Changing a minibinder against a DUF6076 domain-containing protein

A tyrosine in a loop of the target lies at one side of the site studied here, next to helices rich in arginine and lysine. The target is a DUF6076 domain-containing protein from Oscillospiraceae, possibly a single domain of it, and the binder is a helical minibinder of 68 residues. All structures and binding effects described here are computed predictions, and none has been measured.

Target sequence: LMKADYMLALNSGHNIRRCIICGRYFLLKSGVHALYCEGACPHAPGYTCRQFGTVELQKELAKDIPKVKVKVTAFARITKDMQRGAISQEDARKAKDYVRDLLYDALRDANISVEAFEQSISSERVYQHCGITRTANPRGRPPKEKAGEQS

Starting binder sequence: SESERLRASLTAKLMPEALSLVDSGVEVDEDDLWNMGGDMKIEEDADYTLDIVRAAVQIVMDYLRKLN

This is the structural model for those sequences.
């Protein structure tokens, strides 16, 4: 599989990114970080690199790249908060998008240690940056969106 | 079959999340649903294949299009 060689490609470009699967350059669209292009995936006929990357590759990258493993763990925490009703689906999406952007930056910058990256994506830091208010006692009180209550 | 059960399970998880986003005024396109499905695979350690995700995404997208 595509391991060390395409990780080195992540160090190129500002708004132009190189797909970590096929190596094609693509323009990053506004507001969304992406590691993968929308072109045909050489490893999965009939699918795009983005489709293949999100479904098949994330677990493999997490095994080999500690920063990716840290991101996967952070995503799991955000999902658990959403499932418990502590944050809305919209807020979970915002938080995940922000973590994804930080991962892209961290993968491009060898001076960001795994430990520093992990600290930067703690739930407290991410929710503060995104302006997300977590419900203090989700087991005893439904979130505003779920309960239909007004803020 | 196992594949049908996994597809139904993934569809059942994707649909309410997609509808919640739409209710909040957030556009949900096919790439969003693929990202959500991939994240769910990892977070739940599920056995979703590319074909299973494609089928579930198509079901949710078809429903969302009918709401327009």
């Amino acid at each position: 599989l595509m391991k060390a060689d395409y990780m080195l490609a992540l160090n190129s470009g500002h708004n132009i990114r190189r797909c970590i699967i096929c190596g094609r350059y693509f323009l990053l669209k506004s507001g969304v970080h992406a590691l993968y292009c929308e072109g045909a995936c050489p490893h999965a006929p009939g699918y795009t690199c983005r489709q293949f990357g999100t479904v098949e590759l994330q677990k493999e990258l997490a095994k080999d790249i500690p920063k990716v493993k840290v991101k996967v763990t952070a995503f799991a925490r955000i999902t658990k908060d959403m499932q418990r009703g502590a944050i809305s689906q919209e807020d979970a999406r915002k938080a995940k998008d922000y973590v994804r952007d930080l991962l892209y930056d961290a993968l491009r910058d060898a001076n960001i240690s795994v430990e520093a990256f992990e600290q930067s994506i703690s739930s407290e830091r991410v929710y503060q940056h995104c302006g997300i208010t977590r419900t203090a006692n989700p087991r005893g009180r439904p979130p505003k969106e779920k309960a239909g209550e007004q803020s | 079959s196992e594949s049908e059960r996994l597809r139904a399970s993934l569809t059942a998880k994707l649909m309410p999340e997609a509808l919640s986003l739409v209710d909040s005024g957030v556009e949900v396109d096919e790439d969003d649903l693929w990202n959500m499905g991939g994240d769910m695979k990892i977070e739940e350690d599920a056995d979703y294949t590319l074909d299973i995700v494609r089928a579930a995404v198509q079901i949710v997208m078809d429903y969302l299009r009918k709401l327009n």

In the starting model, the binder's Trp34, Leu50, Asp51 and Arg54 gather around that tyrosine, the target's Tyr47. The binder's second helix runs past the target's Val55, Gln58 and Arg100, while its first helix lies near the target's Gln89 and Arg93. Each design below makes one change to the best design so far and is compared with it.

The first design puts asparagine in place of Asp31, in the binder's second helix. The aspartate forms a salt bridge with the target's Arg50 but sits close to the target's Glu38, which shares its negative charge. With asparagine in place, the binder is predicted to bind better. Asn31 hydrogen-bonds to Glu38 and still rests against Arg50, so relief from repulsion probably outweighs the lost salt bridge. The change is carried forward.

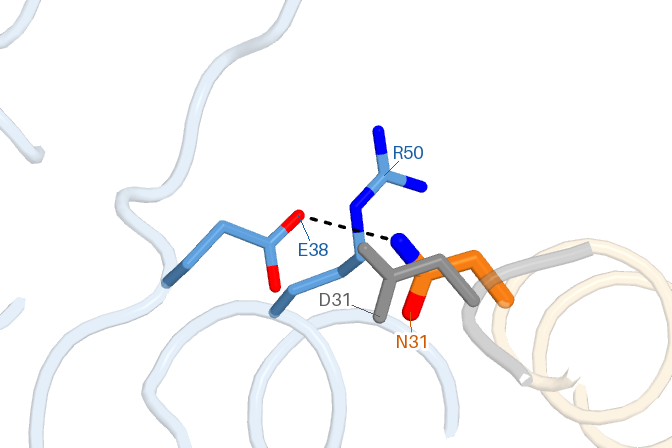
Asparagine in place of binder Asp31 near the target's Glu38 and Arg50, with the old side chain gray, the new one orange and target residues blue. Each close-up shows one of several predicted models, with close polar atoms joined by dashes; the discussion ignores those that don't recur across predictions.

Next comes alanine in place of Tyr48, a binder loop residue that only grazes the target's Val55. Predicted binding falls sharply, and the model finds no reliable placement for the binder. So faint a contact does not explain the loss, although the ring may support the binder's own fold. Tyr48 stays.

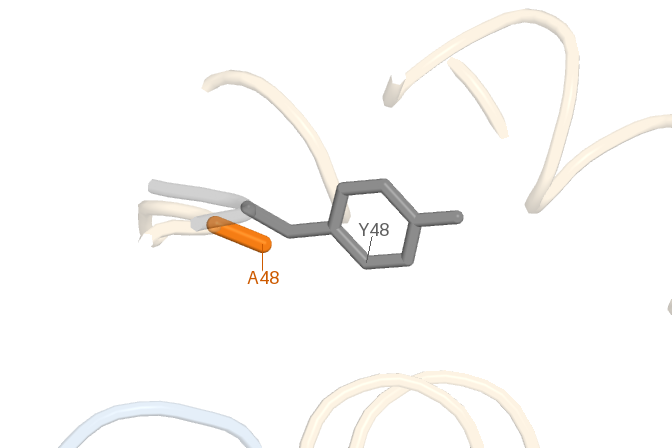
Alanine in place of binder Tyr48, with no target residue near enough to draw.

Lysine in place of Glu27 reverses a charge in the loop after the binder's first helix, where the backbone hydrogen-bonds to the target's Arg93. The computed consequence is greatly weakened binding, with no dependable arrangement of the complex. Lysine could offer the same backbone bond, so a likelier cause is its positive charge near the arginine. Glu27 is kept.

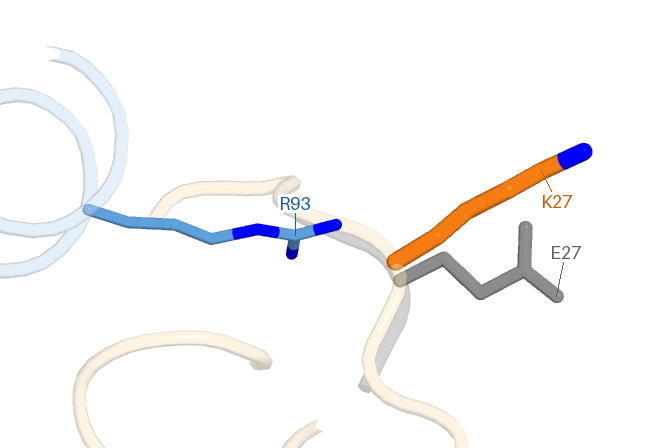
Lysine in place of binder Glu27, overlaid on the earlier pose beside the target's Arg93.

Methionine in place of Leu14 alters a position in the binder's first helix that has no steady contact with the target. The calculation gives tighter binding. Met14 makes no steady contact either, but its neighbours change partners. The binder's Glu17 leaves the target's Met82 and Gln89 for a salt bridge with Arg93. The binder's Ser20 stops packing against Gln89, and its Ser24 gains a hydrogen bond to the target's Glu90. Methionine may let the helix settle differently, and it joins Asn31 in the best design so far.

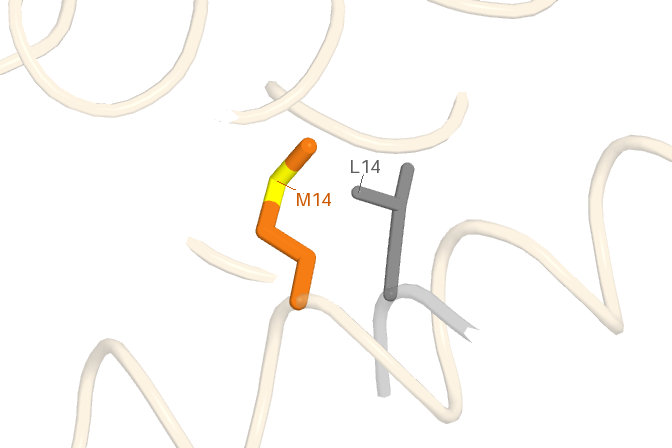
Methionine in place of binder Leu14, with no target residue within drawing range.

The following design has alanine in place of the binder's Ser24, which touches and hydrogen-bonds to the target's Glu90. With alanine there, the binder is expected to bind about as well as before. Ala24 still lies against Glu90, which suggests that the hydrogen bond adds little or that alanine's preference for helices makes up for it. Serine is retained.

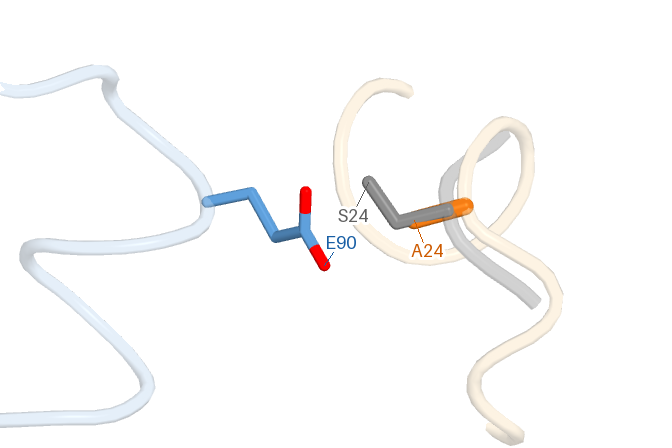
Alanine in place of binder Ser24, next to the target's Glu90.

Glycine in place of Asp45 removes a side chain from the loop after the binder's second helix, where it forms a salt bridge with the target's Lys59. Modelled binding drops steeply, and the binder's position becomes uncertain. Glycine both removes the charge and makes a loop more flexible, and either could be responsible. Asp45 remains.

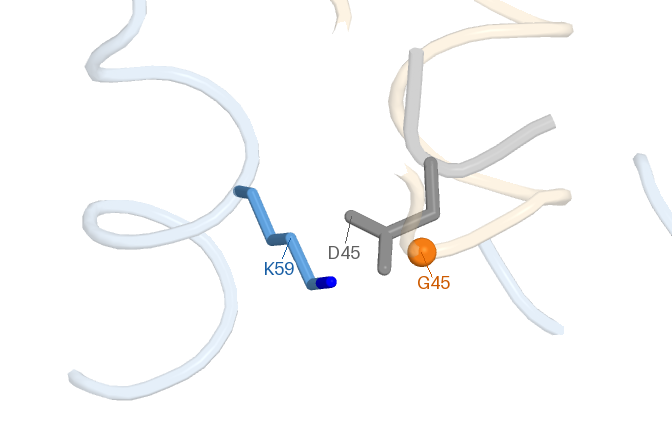
Glycine in place of binder Asp45, near the target's Lys59.

Glutamine in place of Ile42, in the binder's second helix, changes a residue that packs against the target's Gln58 and Lys59. The predicted result is much weaker binding, without a trustworthy pose. The stems of these target side chains offer a nonpolar surface, which a polar amide probably suits poorly. The change is dropped.

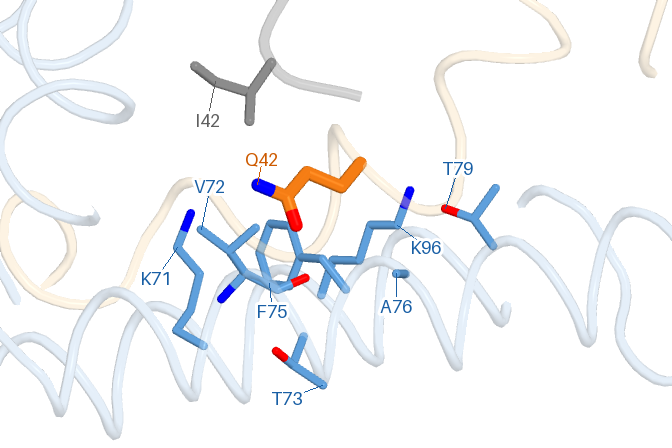
Glutamine in place of binder Ile42, overlaid on the earlier pose with target residues including Val72, Phe75 and Lys96.

Alanine in place of Met36 shortens a residue of the binder's second helix that just brushes the target's Arg93. Computed binding is far weaker, and no clear docking emerges. The slight contact hardly accounts for this, but methionine may help hold the binder's helices together. Met36 is kept.

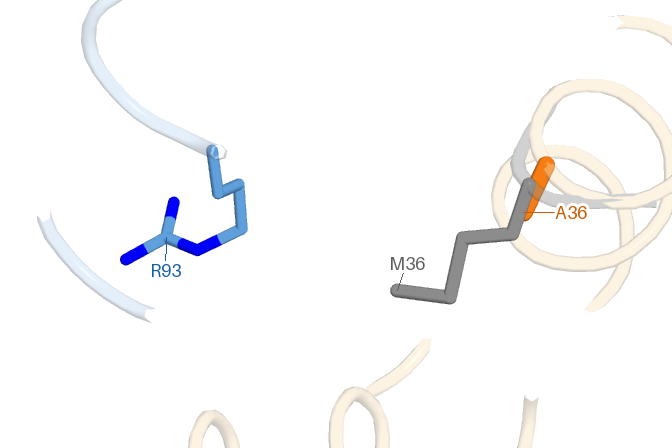
Alanine in place of binder Met36, beside the target's Arg93.

Glutamine in place of Glu17 neutralizes the first-helix residue of the binder that packs and pairs with the target's Arg93. With this change, the binder is predicted to bind much less well. Gln17 lies against the target's Gln89 instead. Because the two side chains are nearly the same shape, the lost charge is the likely cause. Glutamate stays.

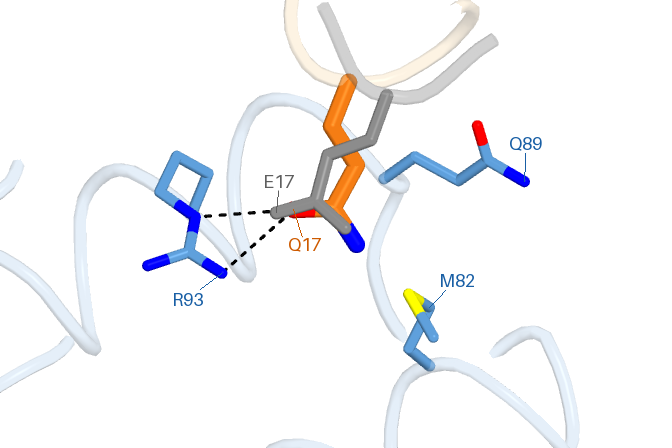
Glutamine in place of binder Glu17, with the target's Met82, Gln89 and Arg93.

The next design has leucine in place of Asn35, in the binder's second helix. The asparagine hydrogen-bonds to the target's Arg50 and leans on its Arg100. Predicted binding goes down a long way. Leu35 keeps the Arg100 contact but cannot make the hydrogen bond, and the binder's Asn31 also stops packing against Arg50. A nonpolar group seems ill suited to this spot between arginines, and it is not adopted.

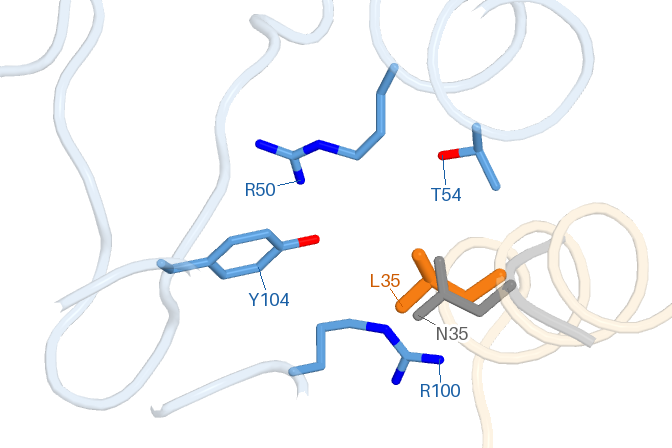
Leucine in place of binder Asn35, among the target's Arg50, Thr54, Arg100 and Tyr104.

Methionine in place of Asn35 brings a longer, flexible side chain to the same spot by the target's Arg50 and Arg100. The computed consequence is weakened binding. Met35 touches Arg100 but makes no bond to Arg50, which probably contributes. The binder's Glu17 and Ser24 also lose their bonds to the target's Arg93 and Glu90, and new contacts from the binder's Ser20 and Val26 apparently do not compensate. Asparagine is retained.

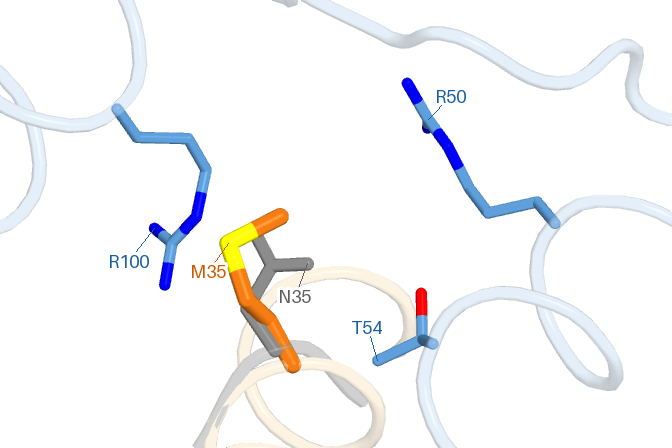
Methionine in place of binder Asn35, with the target's Arg50, Thr54 and Arg100.

Arginine in place of the binder's Asn35 exchanges the amide that bonds to the target's Arg50 for a long, charged group. The calculation gives far weaker binding and no settled pose. The added bulk and positive charge are probably unwelcome beside the target's Arg50 and Arg100. Asn35 stays.

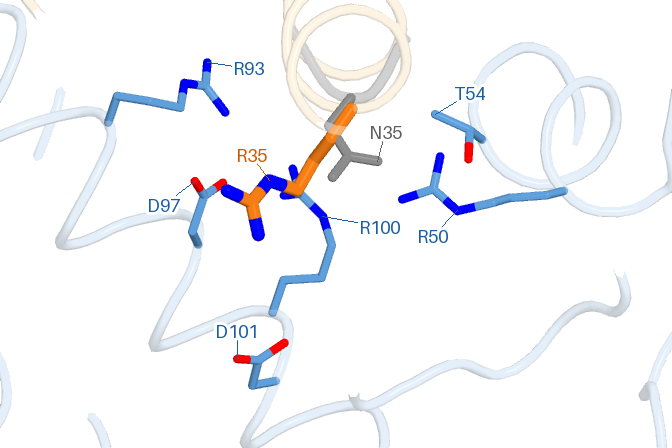
Arginine in place of binder Asn35, overlaid on the earlier pose with target residues including Arg50, Asp97 and Arg100.

Phenylalanine in place of Asp51 changes a residue of the binder's third helix that hydrogen-bonds to the target's Tyr47 through both backbone and side chain. With the ring in place, the binder is expected to bind far worse, and it cannot be positioned reliably. Phenylalanine lacks the side-chain bond and may also crowd the tyrosine. Asp51 is kept.

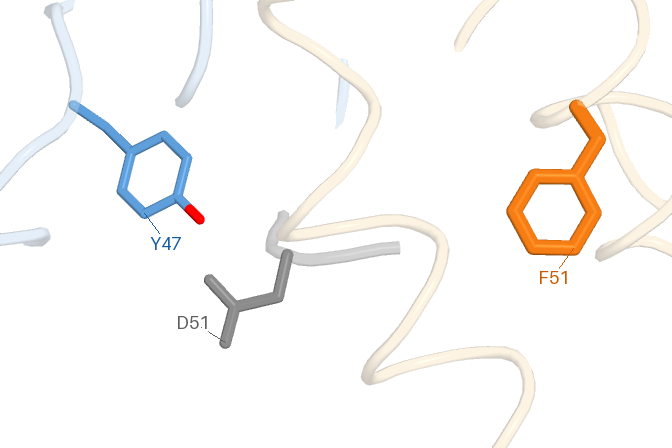
Phenylalanine in place of binder Asp51, overlaid on the earlier pose next to the target's Tyr47.

Leucine in place of Lys41 alters another position in the binder's second helix. The lysine packs against the target's Val55, hydrogen-bonds to its backbone and forms a salt bridge with the target's Glu56. Modelled binding declines greatly. Leu41 touches the target's Lys59 instead, the binder's Ile42 loses contact with that lysine, and contacts along the first helix shift. The likely reason is that leucine cannot replace the bonds made by the charged tip. Lys41 remains.

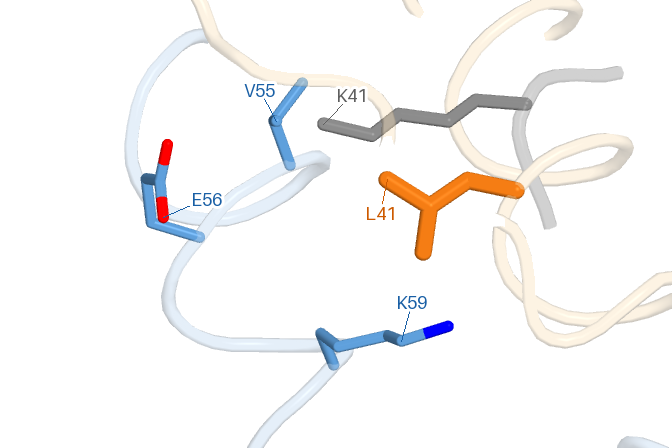
Leucine in place of binder Lys41, with the target's Val55, Glu56 and Lys59.

Serine in place of the binder's Ile42 puts a small hydroxyl-bearing side chain where isoleucine meets the target's Gln58 and Lys59. The predicted consequence is a large loss of binding, with no well-defined complex. Like glutamine, serine probably offers too little nonpolar surface here. It is not carried forward.

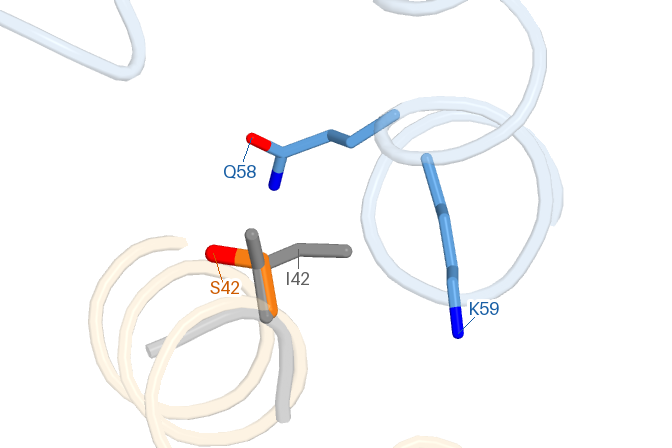
Serine in place of binder Ile42, overlaid on the earlier pose by the target's Gln58 and Lys59.

Glutamate in place of Asp39 lengthens an acid in the binder's second helix. The aspartate hydrogen-bonds to the target's Gln58, touches Phe75 and forms salt bridges with Arg93 and Arg100. Computed binding is much weaker. Glu39 keeps those bridges and adds one to the target's Lys96, but it loses the bond to Gln58. The binder's Asn35 and Ile42 also lose contact with the target's Arg100 and Lys59, respectively. The extra length seems to disturb the fit more than the added bridge helps, and Asp39 stays.

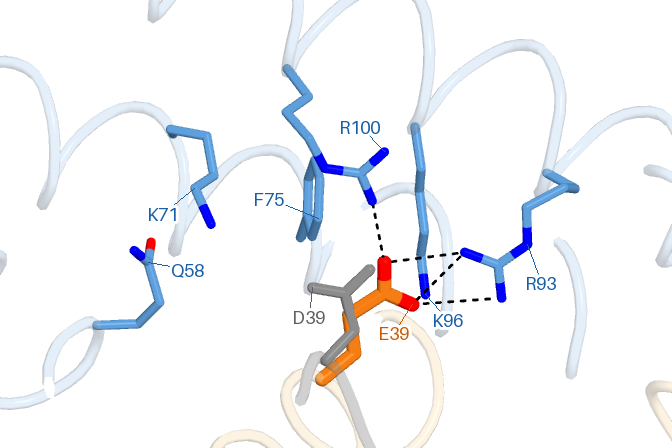
Glutamate in place of binder Asp39, with target residues including Gln58, Arg93, Lys96 and Arg100.

Aspartate in place of Asn31 restores the binder's original residue, this time with Met14 present. In the best design so far, the asparagine packs against and hydrogen-bonds to the target's Arg50. With aspartate back, the binder is predicted to bind worse. The salt bridge to Arg50 returns, but so does the close approach to the target's Glu38, again pointing to repulsion. Asn31 is kept.

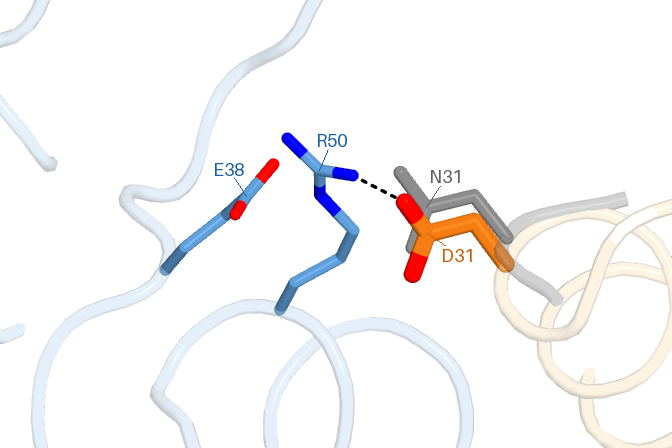
Aspartate in place of binder Asn31, near the target's Glu38 and Arg50.

Threonine in place of the binder's Asn35 offers a shorter polar group where the amide meets the target's Arg50 and Arg100. Predicted binding goes down. Thr35 only skims these arginines and the target's Thr54, and the hydrogen bond is gone. Polarity alone seems insufficient without asparagine's reach and shape, so Asn35 stays.

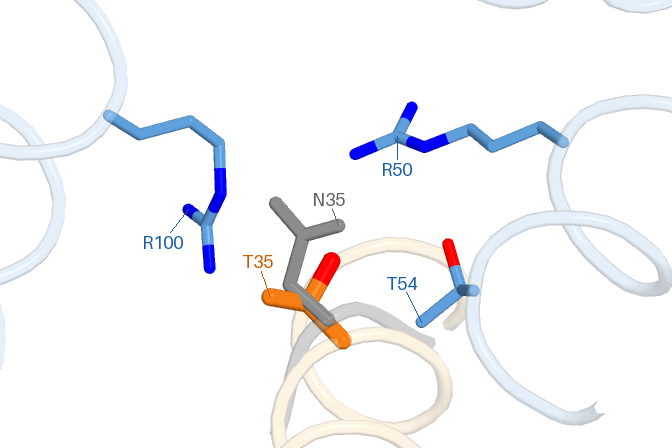
Threonine in place of binder Asn35, with the target's Arg50, Thr54 and Arg100.

Phenylalanine in place of the binder's Ile42 sets an aromatic ring where isoleucine rests on the target's Gln58 and Lys59. The computed consequence is strengthened binding. Phe42 keeps those contacts and also reaches the target's Ala62 and Val72, while the binder's Leu21 gains contact with the target's Lys94. The binder's Asp39, Lys41 and Glu43 give up contacts with the target's Phe75, Val55 backbone and Thr79, respectively. Fuller coverage of a nonpolar patch probably outweighs these losses, in keeping with the results for glutamine and serine. The change is carried forward.

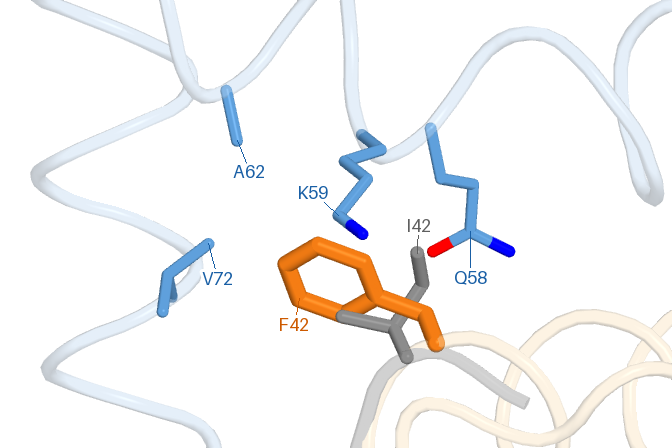
Phenylalanine in place of binder Ile42, with the target's Gln58, Lys59, Ala62 and Val72.

The best design overall carries Met14, Asn31 and Phe42. It is predicted to bind far better than the starting design, and its interface is modelled with confidence.

Final binder sequence: SESERLRASLTAKMMPEALSLVDSGVEVDENDLWNMGGDMKFEEDADYTLDIVRAAVQIVMDYLRKLN

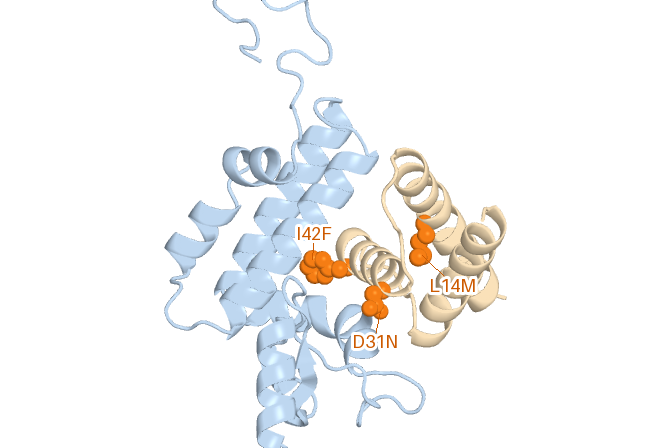
The final complex, with the target pale blue, the binder pale orange and the side chains that differ from the start shown as orange spheres.

The predictions favor a binder that combines nonpolar packing with closely fitted charges. Binder position 42 does best with a large hydrophobic side chain against the target's Gln58, Lys59, Ala62 and Val72. The binder's Trp34 and Leu50 cover the target's Tyr47 and Val55, though neither is varied here, and the binder's Asp51 supplies hydrogen bonds to the tyrosine.

Among the charges, the models prefer the binder's Glu17 facing the target's Arg93, the short Asp39 between Arg93 and Arg100, Asp45 by Lys59, and Lys41 by Glu56. Near the target's Arg50, they favor neutral asparagine at binder positions 31 and 35, although the hydrogen bond from Asn35 is absent in the final model. Binder position 24 accepts serine or alanine, and methionine is preferred to leucine at 14 without steadily touching the target.

The same predictions argue against an acid beside the target's Glu38, a positive charge at binder position 27 or 35, a longer acid at 39, glutamine or serine at 42, and a bulky ring at 51. They also warn against trimming the binder's Met36 or Tyr48 to alanine, however little those residues appear to touch the target.